# Nanobody variants against a RelE/StbE toxin

The target is a RelE/StbE replicon stabilization toxin from Methanosarcinaceae, possibly a single domain of the full protein. The site spans its N-terminal strand, the flanking helices and strands nearer the C-terminus.

Target sequence: MKRVSVRLTPEADEVYEYLISKASYSKQEETILNAFHQKVELIKNDVHYGNPIAKRLIPSEYKSKYGVKNLFRVELPSFWRMLYTLTNGNPDVETLVIVLDITDHKKYDKIFGYKK

Starting nanobody: EVQLVESGGGLVQAGGSLRLSCAASGFTSGIRHMDWYRQAPGKQRVVVASILGVVITDYSNSVKGRFTISRDNAKNTVYLQMNSLKPEDTAVYYCAAFNIPNPGAREPDYWGQGTQVTVSS

Folding the sequences together gives this model.
């Protein structure tokens, strides 16, 4: 079985740090952070855990900035979502799970162009 | 400039334990992803454990359940606790770090000098 490595884009890491900074005095952010960690563990055990998003619906920004060719969505509490993509590190050794965004509903809709 | 310094290597008998440390210094802000690699004699350098932040960890199959990576952000130090050591774990162990995580499969940006671990039978 290939090793599974989890990495975050700078954008996702910024939100992750935000959640960490708020968790000690906000129950909502603590709940979201704990769920994010739990979902990462699930993804490490099954990289296809998330709901696949059709290739034609992948935001162009992800394609141009990160070369994204597949996209998965995971639900988090309070209508937050985590978006990740799978790619190879070393093809025989490693699968990379790259967390592209950790986002609330409003930002999610903006990423996919659902709101004005 | 980021500098990584490993310590804690040495000679240990099979079944024993050893704890490696990797102290990071310099411009370490933004460094959230660090790895331990090892290179056995005549072999290529391979990753054995990774940590992102404090909680997100992963391990190679050969060390899973025996090695534990951990991090003390206050000290900018990453540790590798190695239990149930086997002669096959004999290698030079390297600490490595990434400036910023990215979706590409790229090499670490910074490397330590390495520390020798020798496990006798």
């Amino acid at each position: 079985m290939k090793r599974v490595s989890v990495r975050l884009t700078p954008e996702a890491d910024e939100v992750y740090e935000y959640l960490i900074s708020k968790a000690s005095y906000s129950k909502q952010e603590e709940t979201i952070l704990n769920a994010f960690h739990q979902k990462v563990e699930l993804i490490k055990n099954d990289v296809h855990y998330g709901n696949p998003i059709a290739k034609r619906l992948i935001p162009s920004e992800y394609k141009s900035k990160y070369g994204v060719k597949n996209l998965f969505r995971v639900e988090l509490p309070s209508f937050w979502r985590m978006l990740y993509t799978l790619t190879n590190g070393n093809p025989d050794v490693e699968t990379l799970v790259i967390v592209l965004d950790i986002t609330d509903h409003k930002k999610y809709d903006k990423i996919f162009g659902y709101k004005k | 400039e980021v500098q990584l310094v490993e310590s804690g290597g040495g000679l240990v008998q099979a079944g024993g334990s050893l704890r490696l440390s990797c102290a990071a210094s310099g411009f370490t802000s933004g460094i959230r992803h660090m790895d331990w690699y090892r290179q056995a004699p005549g072999k290529q350098r391979v990753v054995v454990a990774s940590i992102l932040g404090v909680v997100i960890t992963d391990y190679s199959n050969s060390v899973k359940g025996r090695f534990t990576i951990s991090r003390d952000n206050a000290k900018n130090t990453v540790y590798l606790q190695m239990n149930s050591l086997k002669p096959e774990d004999t290698a030079v162990y390297y600490c490595a770090a990434f400036n910023i995580p990215n979706p590409g499969a790229r090499e670490p940006d910074y490397w330590g000098q390495g520390t020798q671990v020798t496990v006798s039978s």

Numbering runs sequentially along each chain and follows no antibody scheme. At the outset, the binder's CDR1 meets target Arg7, Asp13 and Glu17. CDR2 lies along the target strand from Arg3 to Leu8 and against the helix bearing His37, Val40 and Lys44, while CDR3 reaches target Thr9, Pro10, Tyr66 and Ile98. All structures and outcomes here come from computation, with nothing measured by experiment.

## Round 1

Where binder histidine 33 is changed to asparagine, predicted affinity slips, and the starting design remains the current lead. Either side chain at this CDR1 position rests against target Arg7, although asparagine offers less surface. Binder Ile56 also loses touch with target Val6, which may contribute.

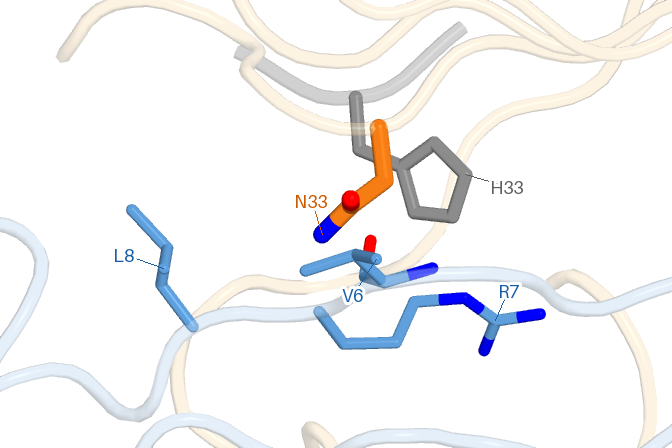
Histidine 33 to asparagine beside target Val6, Arg7 and Leu8, with the old side chain gray, the new one orange and target residues blue. In every panel, a dashed line is a polar contact in that particular model; the description keeps to bonds found in a majority of the models.

## Round 2

Predicted binding after changing aspartate 58 to asparagine is far worse than that of the current lead. The CDR2 aspartate forms a salt bridge with target Arg3, and the variant cannot be placed reliably. Asparagine may give up the charge pairing without supplying anything in return.

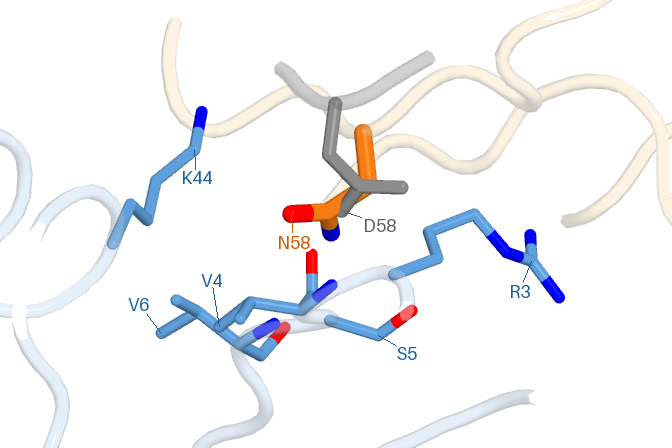
Aspartate 58 to asparagine, with target Arg3, Val4 and Lys44.

## Round 3

With arginine 32 to aspartate and tyrosine 59 to tryptophan, modelled affinity is sharply reduced, and no dependable complex emerges. Binder Arg32 pairs with target Asp13 and Glu17, so an acid here would plausibly be repelled. Tyr59 in CDR2 only grazes target Arg3, but its share of the loss cannot be separated.

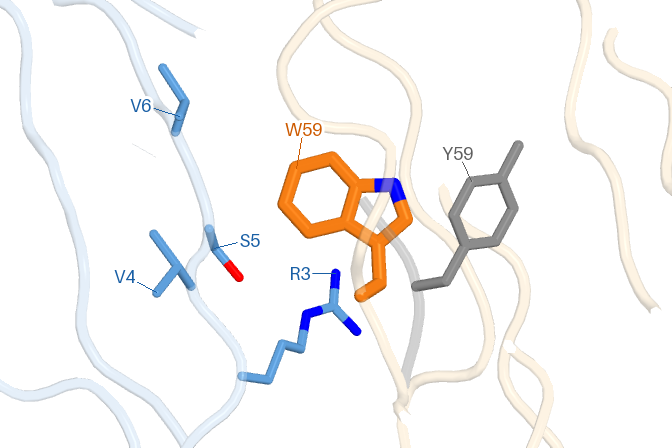
Tyrosine 59 to tryptophan near target Arg3 through Val6, with the variant laid onto the earlier design's pose.

## Round 4

If arginine 32 to alanine and isoleucine 56 to tyrosine are tested together, they are expected to come out far behind the current lead. The binding mode becomes uncertain. Alanine cannot make the CDR1 salt bridges, and tyrosine may crowd the spot where Ile56 nestles among target Val6, His37 and Val40.

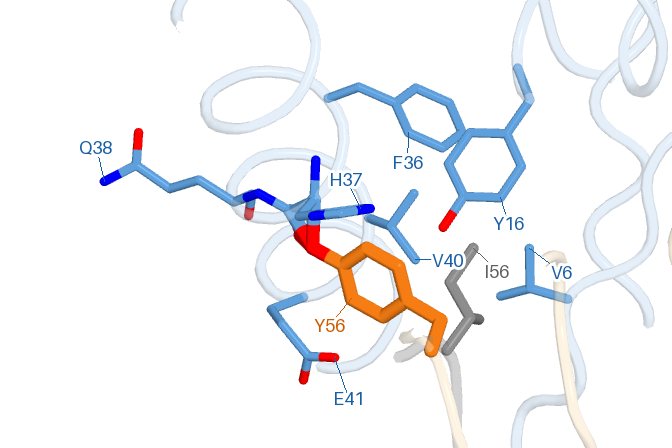
Isoleucine 56 to tyrosine among target Val6, Tyr16, Phe36, His37 and Val40.

## Round 5

Arginine 32 to tyrosine, on its own, is predicted to impair binding severely. The variant finds no convincing position on the target. A large neutral ring apparently cannot stand in for a positive charge opposite target Asp13 and Glu17.

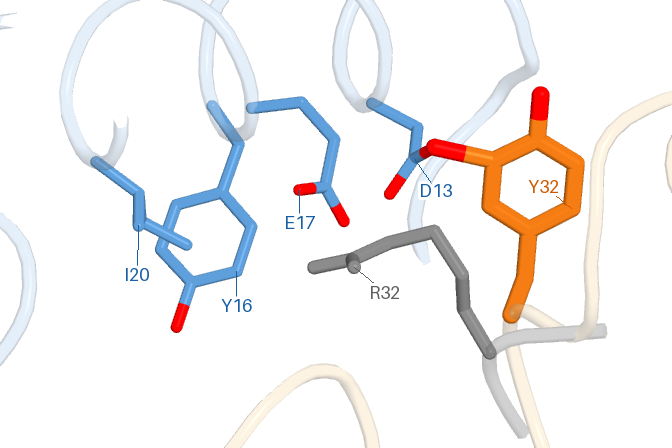
Arginine 32 to tyrosine opposite target Asp13, Tyr16, Glu17 and Ile20.

## Round 6

Where threonine 57 goes to isoleucine and glycine 104 to glutamate, computed affinity falls steeply. Binder Thr57 hydrogen-bonds to target Lys44 through its backbone, and Gly104 in CDR3 skims target Arg7, Leu96 and Ile98. A carboxylate near those hydrophobic residues could be costly, but without a trustworthy structure either change may be responsible.

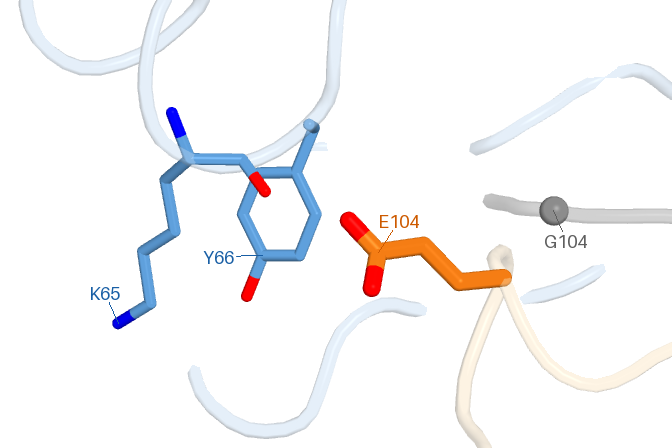
Glycine 104 to glutamate, with target Lys65 and Tyr66.

## Round 7

Binding after arginine 32 to tyrosine and leucine 52 to arginine is predicted to be far worse than the current lead's, with no settled complex. The tyrosine is already damaging alone. Binder Leu52 lies across target Val6, Arg7 and Leu8, an unpromising place for another positive charge, though any added cost is hidden here.

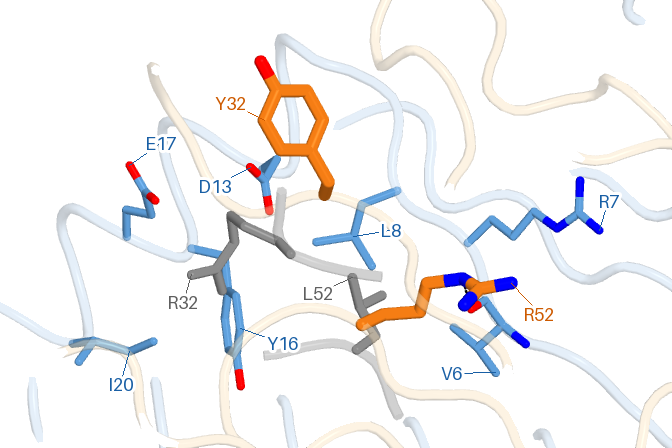
Leucine 52 to arginine and arginine 32 to tyrosine, with target Val6 through Leu8, Asp13 and Glu17.

## Round 8

Predicted affinity is improved by proline 101 to aspartate, and this variant becomes the current lead. Both residues merely brush target Pro10. The neighbouring binder Ile100 gains contact with target Thr9, while Ile56 parts from target Val6. The benefit seems indirect: removing proline's backbone constraint may let CDR3 settle better.

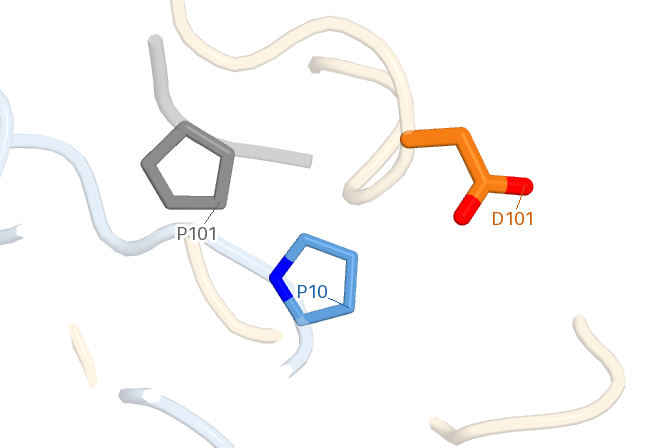
Proline 101 to aspartate beside target Pro10, with the old binder laid onto the new pose.

## Round 9

If aspartate 101 to leucine and arginine 106 to tyrosine are tested, they are expected to finish about level with the current lead, which is kept. Leucine stays at the edge of target Pro10. Tyrosine, also in CDR3, trades arginine's hydrogen bond to the target Gly89 backbone for contact spanning Gly89 and Asn90. The tie suggests that position 101 need not be acidic.

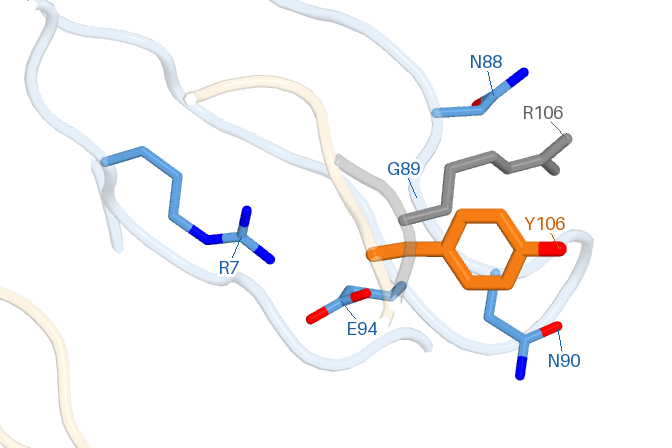
Arginine 106 to tyrosine near target Asn88, Gly89 and Asn90.

## Round 10

For isoleucine 100 to histidine with arginine 106 to valine, modelled affinity is compromised. Histidine gains a hydrogen bond to target Asp13 and stays against Pro10, but loses Thr9. Valine touches target Gly89 and Asn90 without arginine's hydrogen bond. Either loss could outweigh the new contacts.

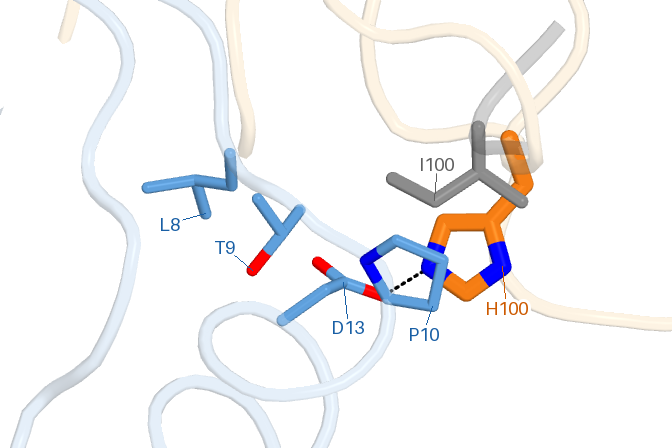
Isoleucine 100 to histidine, with target Leu8, Thr9, Pro10 and Asp13.

## Round 11

Arginine 32 to lysine with aspartate 58 to glutamine is predicted to improve binding, and both changes are carried forward. Lysine keeps the salt bridges to target Asp13 and Glu17. Binder Asp58, which in the outgoing lead pairs with target Arg3 and Lys44, gives way to a glutamine that hydrogen-bonds to the target Val4 backbone.

An acid is therefore dispensable at 58 in this setting, and glutamine's extra methylene may provide a reach that asparagine lacks. Neither change can claim the gain alone.

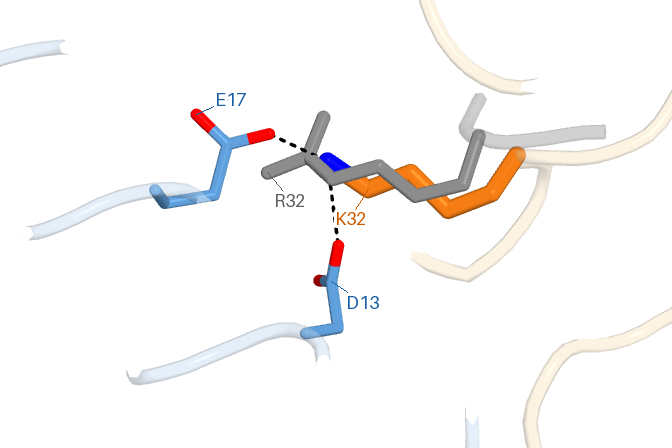
Arginine 32 to lysine opposite target Asp13 and Glu17.

## Round 12

Where arginine 106 is changed to proline, predicted affinity drops. Proline still sits against target Gly89 but has no donor for the hydrogen bond to its backbone. Unlike tyrosine, it also picks up no contact with target Asn90 that might compensate.

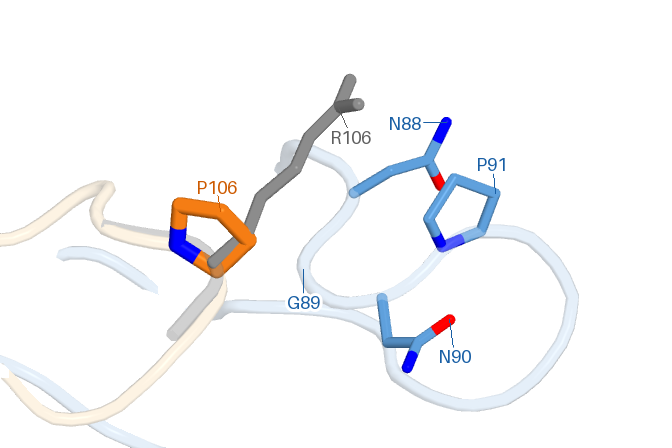
Arginine 106 to proline along target Asn88 through Pro91.

## Round 13

Computed binding after threonine 57 to glutamine and alanine 105 to aspartate is far worse than the current lead's. Both original residues hydrogen-bond through their backbones, Thr57 to target Lys44 and Ala105 in CDR3 to target Arg7. Such bonds could in principle survive substitution, and the variant has no reliable placement, so the contacts leave this loss unexplained.

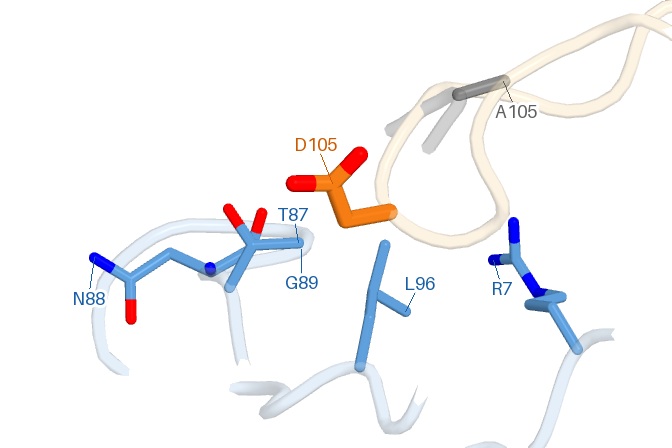
Alanine 105 to aspartate near target Arg7, Thr87 and Leu96, with the variant laid onto the earlier design's pose.

## Round 14

With histidine 33 to tyrosine and isoleucine 56 to phenylalanine, predicted affinity is greatly reduced. In the current lead, His33 hydrogen-bonds to target Arg7 and the Val6 backbone. Tyrosine still leans on Arg7 but bonds to the target Leu8 backbone instead, and binder Leu52 loses contact with Arg7. Phenylalanine reaches target Tyr16 and Phe36 as well as His37 and Val40. The larger rings touch more of the target, perhaps at the expense of overall fit.

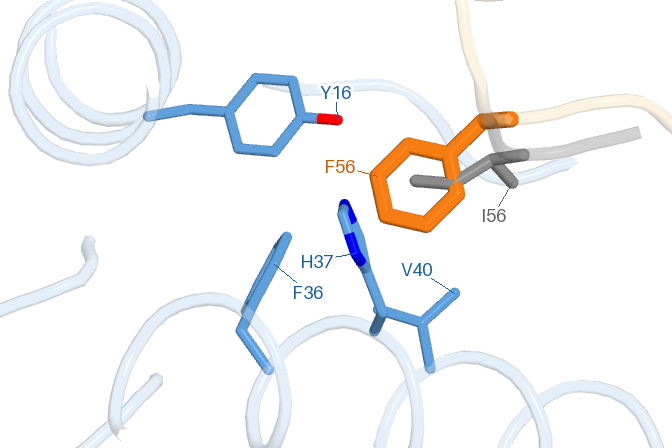
Isoleucine 56 to phenylalanine among target Tyr16, Phe36, His37 and Val40.

## Round 15

If isoleucine 100 to tryptophan and proline 103 to aspartate are tested, they are expected to trail the current lead badly. No credible complex is obtained. Binder Ile100 covers target Thr9, Pro10 and Asp13, while Pro103 fits against target Thr9, Tyr66 and Ile98, its backbone bonding to Arg7. Excess bulk at 100 or a charge on the largely nonpolar surface at 103 could dislodge CDR3.

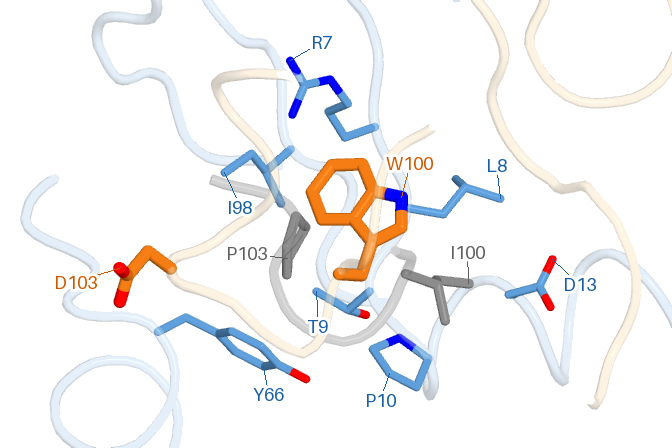
Isoleucine 100 to tryptophan and proline 103 to aspartate near target Thr9, Pro10, Tyr66 and Ile98, with the variant laid onto the earlier design's pose.

## Round 16

For serine 50 to alanine with isoleucine 56 to phenylalanine, modelled affinity is heavily compromised. Alanine lacks the CDR2 hydroxyl that bonds to target Arg3 and makes no consistent contact. Phenylalanine again spreads onto target Tyr16 and Phe36. Aromatics at 56 repeatedly accompany large losses, although always alongside another change.

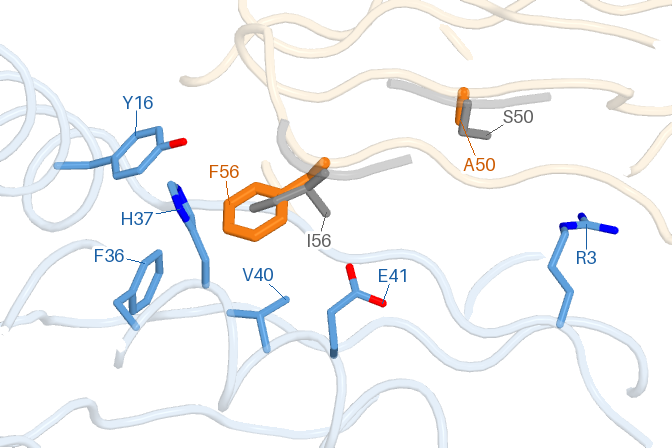
Isoleucine 56 to phenylalanine and serine 50 to alanine, with target Arg3, Tyr16, Phe36, His37 and Val40.

## Round 17

Leucine 52 to isoleucine is predicted to impair binding. Both isomers cover target Val6, Arg7 and Leu8, but their surroundings shift. Binder Ile56 loses target Val40, while binder Gln58 gains contact with target Ser5 and binder Arg106 bonds to the target Asn88 backbone. Branching closer to the main chain may nudge CDR2 away from the helix.

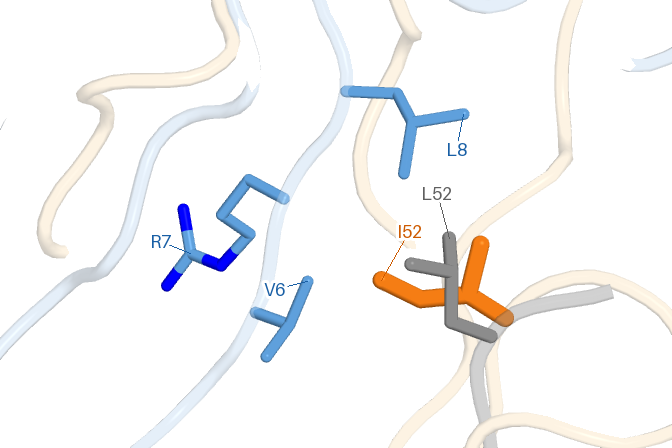
Leucine 52 to isoleucine over target Val6, Arg7 and Leu8.

## Round 18

Where histidine 33 goes to asparagine and glycine 104 to phenylalanine, predicted affinity climbs, and both changes enter the current lead. Asparagine keeps the hydrogen bond to the target Val6 backbone and still lies against Arg7, though it no longer bonds to it. Whereas glycine hardly reaches the surface, phenylalanine settles onto target Tyr66, Thr85, Thr87 and Ile98. Binder Pro103 cedes Tyr66 and Ile98, and Ile100 gains target Leu8.

Burial of the ring is a plausible source of the gain, since asparagine alone fares worse in round 1. That comparison uses a different background, however, and phenylalanine is not tried alone.

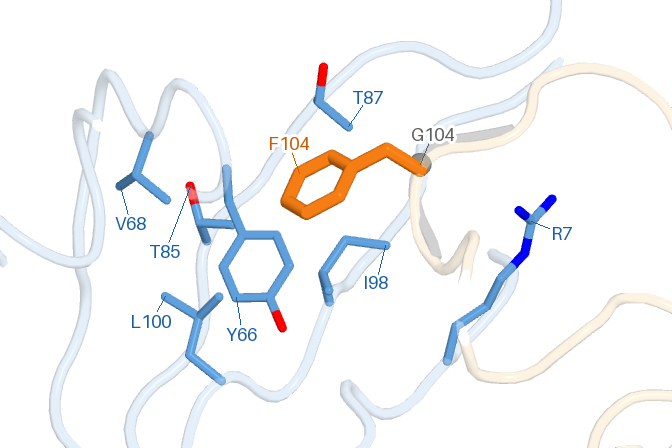
Glycine 104 to phenylalanine among target Tyr66, Thr85, Thr87 and Ile98.

## Round 19

Predicted binding after phenylalanine 98 to tyrosine is roughly on par with that of the current lead, which is retained. Either ring at this CDR3 position lies against target Arg7, and the added hydroxyl finds no evident partner.

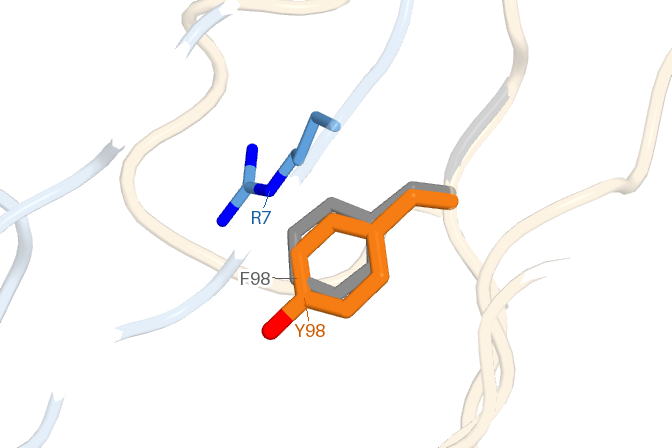
Phenylalanine 98 to tyrosine beside target Arg7.

## The final design

The best design overall comes from round 18, and its predicted binding is far better than the starting nanobody's. It differs from the start by Lys32, Asn33, Gln58, Asp101 and Phe104, and its interface is modelled with confidence.

Final sequence: EVQLVESGGGLVQAGGSLRLSCAASGFTSGIKNMDWYRQAPGKQRVVVASILGVVITQYSNSVKGRFTISRDNAKNTVYLQMNSLKPEDTAVYYCAAFNIDNPFAREPDYWGQGTQVTVSS

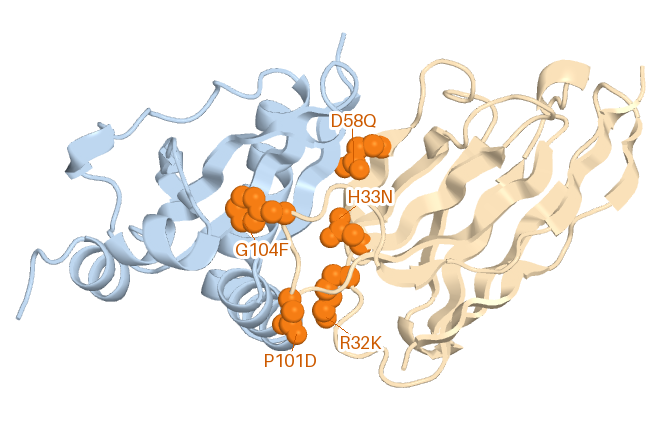
The whole final complex, with the target pale blue, the binder pale orange and side chains that differ from the start as orange spheres.

## What this target wants from a binder

In CDR1, the predictions favor a positive side chain at 32, lysine or arginine, facing target Asp13 and Glu17. Beside it, histidine or asparagine at 33 can bond to the target Val6 backbone, though asparagine comes out ahead only in company with Phe104.

In CDR2, they favor leucine at 52 on the target strand and retain isoleucine at 56 against target His37 and Val40, with binder Ser50 bonding to target Arg3 and the Thr57 backbone to target Lys44. Position 58 accepts aspartate or, alongside Lys32, glutamine, although the glutamine's bond to Val4 is not evident in the final model.

In CDR3, the favored surface is largely nonpolar: Ile100 and Pro103 around target Thr9, phenylalanine or tyrosine at 98 against target Arg7, and Phe104 on the patch around target Tyr66 and Ile98. The backbones of binder residues 103 and 105 hold Arg7, and binder Arg106 reaches target Gly89. Position 101 appears to do better without proline.

The single changes to avoid are tyrosine at 32, asparagine at 58 and, less severely, isoleucine at 52 and proline at 106. On the weaker evidence of paired changes, the predictions also disfavor aromatics at 56 or 100, substitutions at 57, and acids at 103 through 105.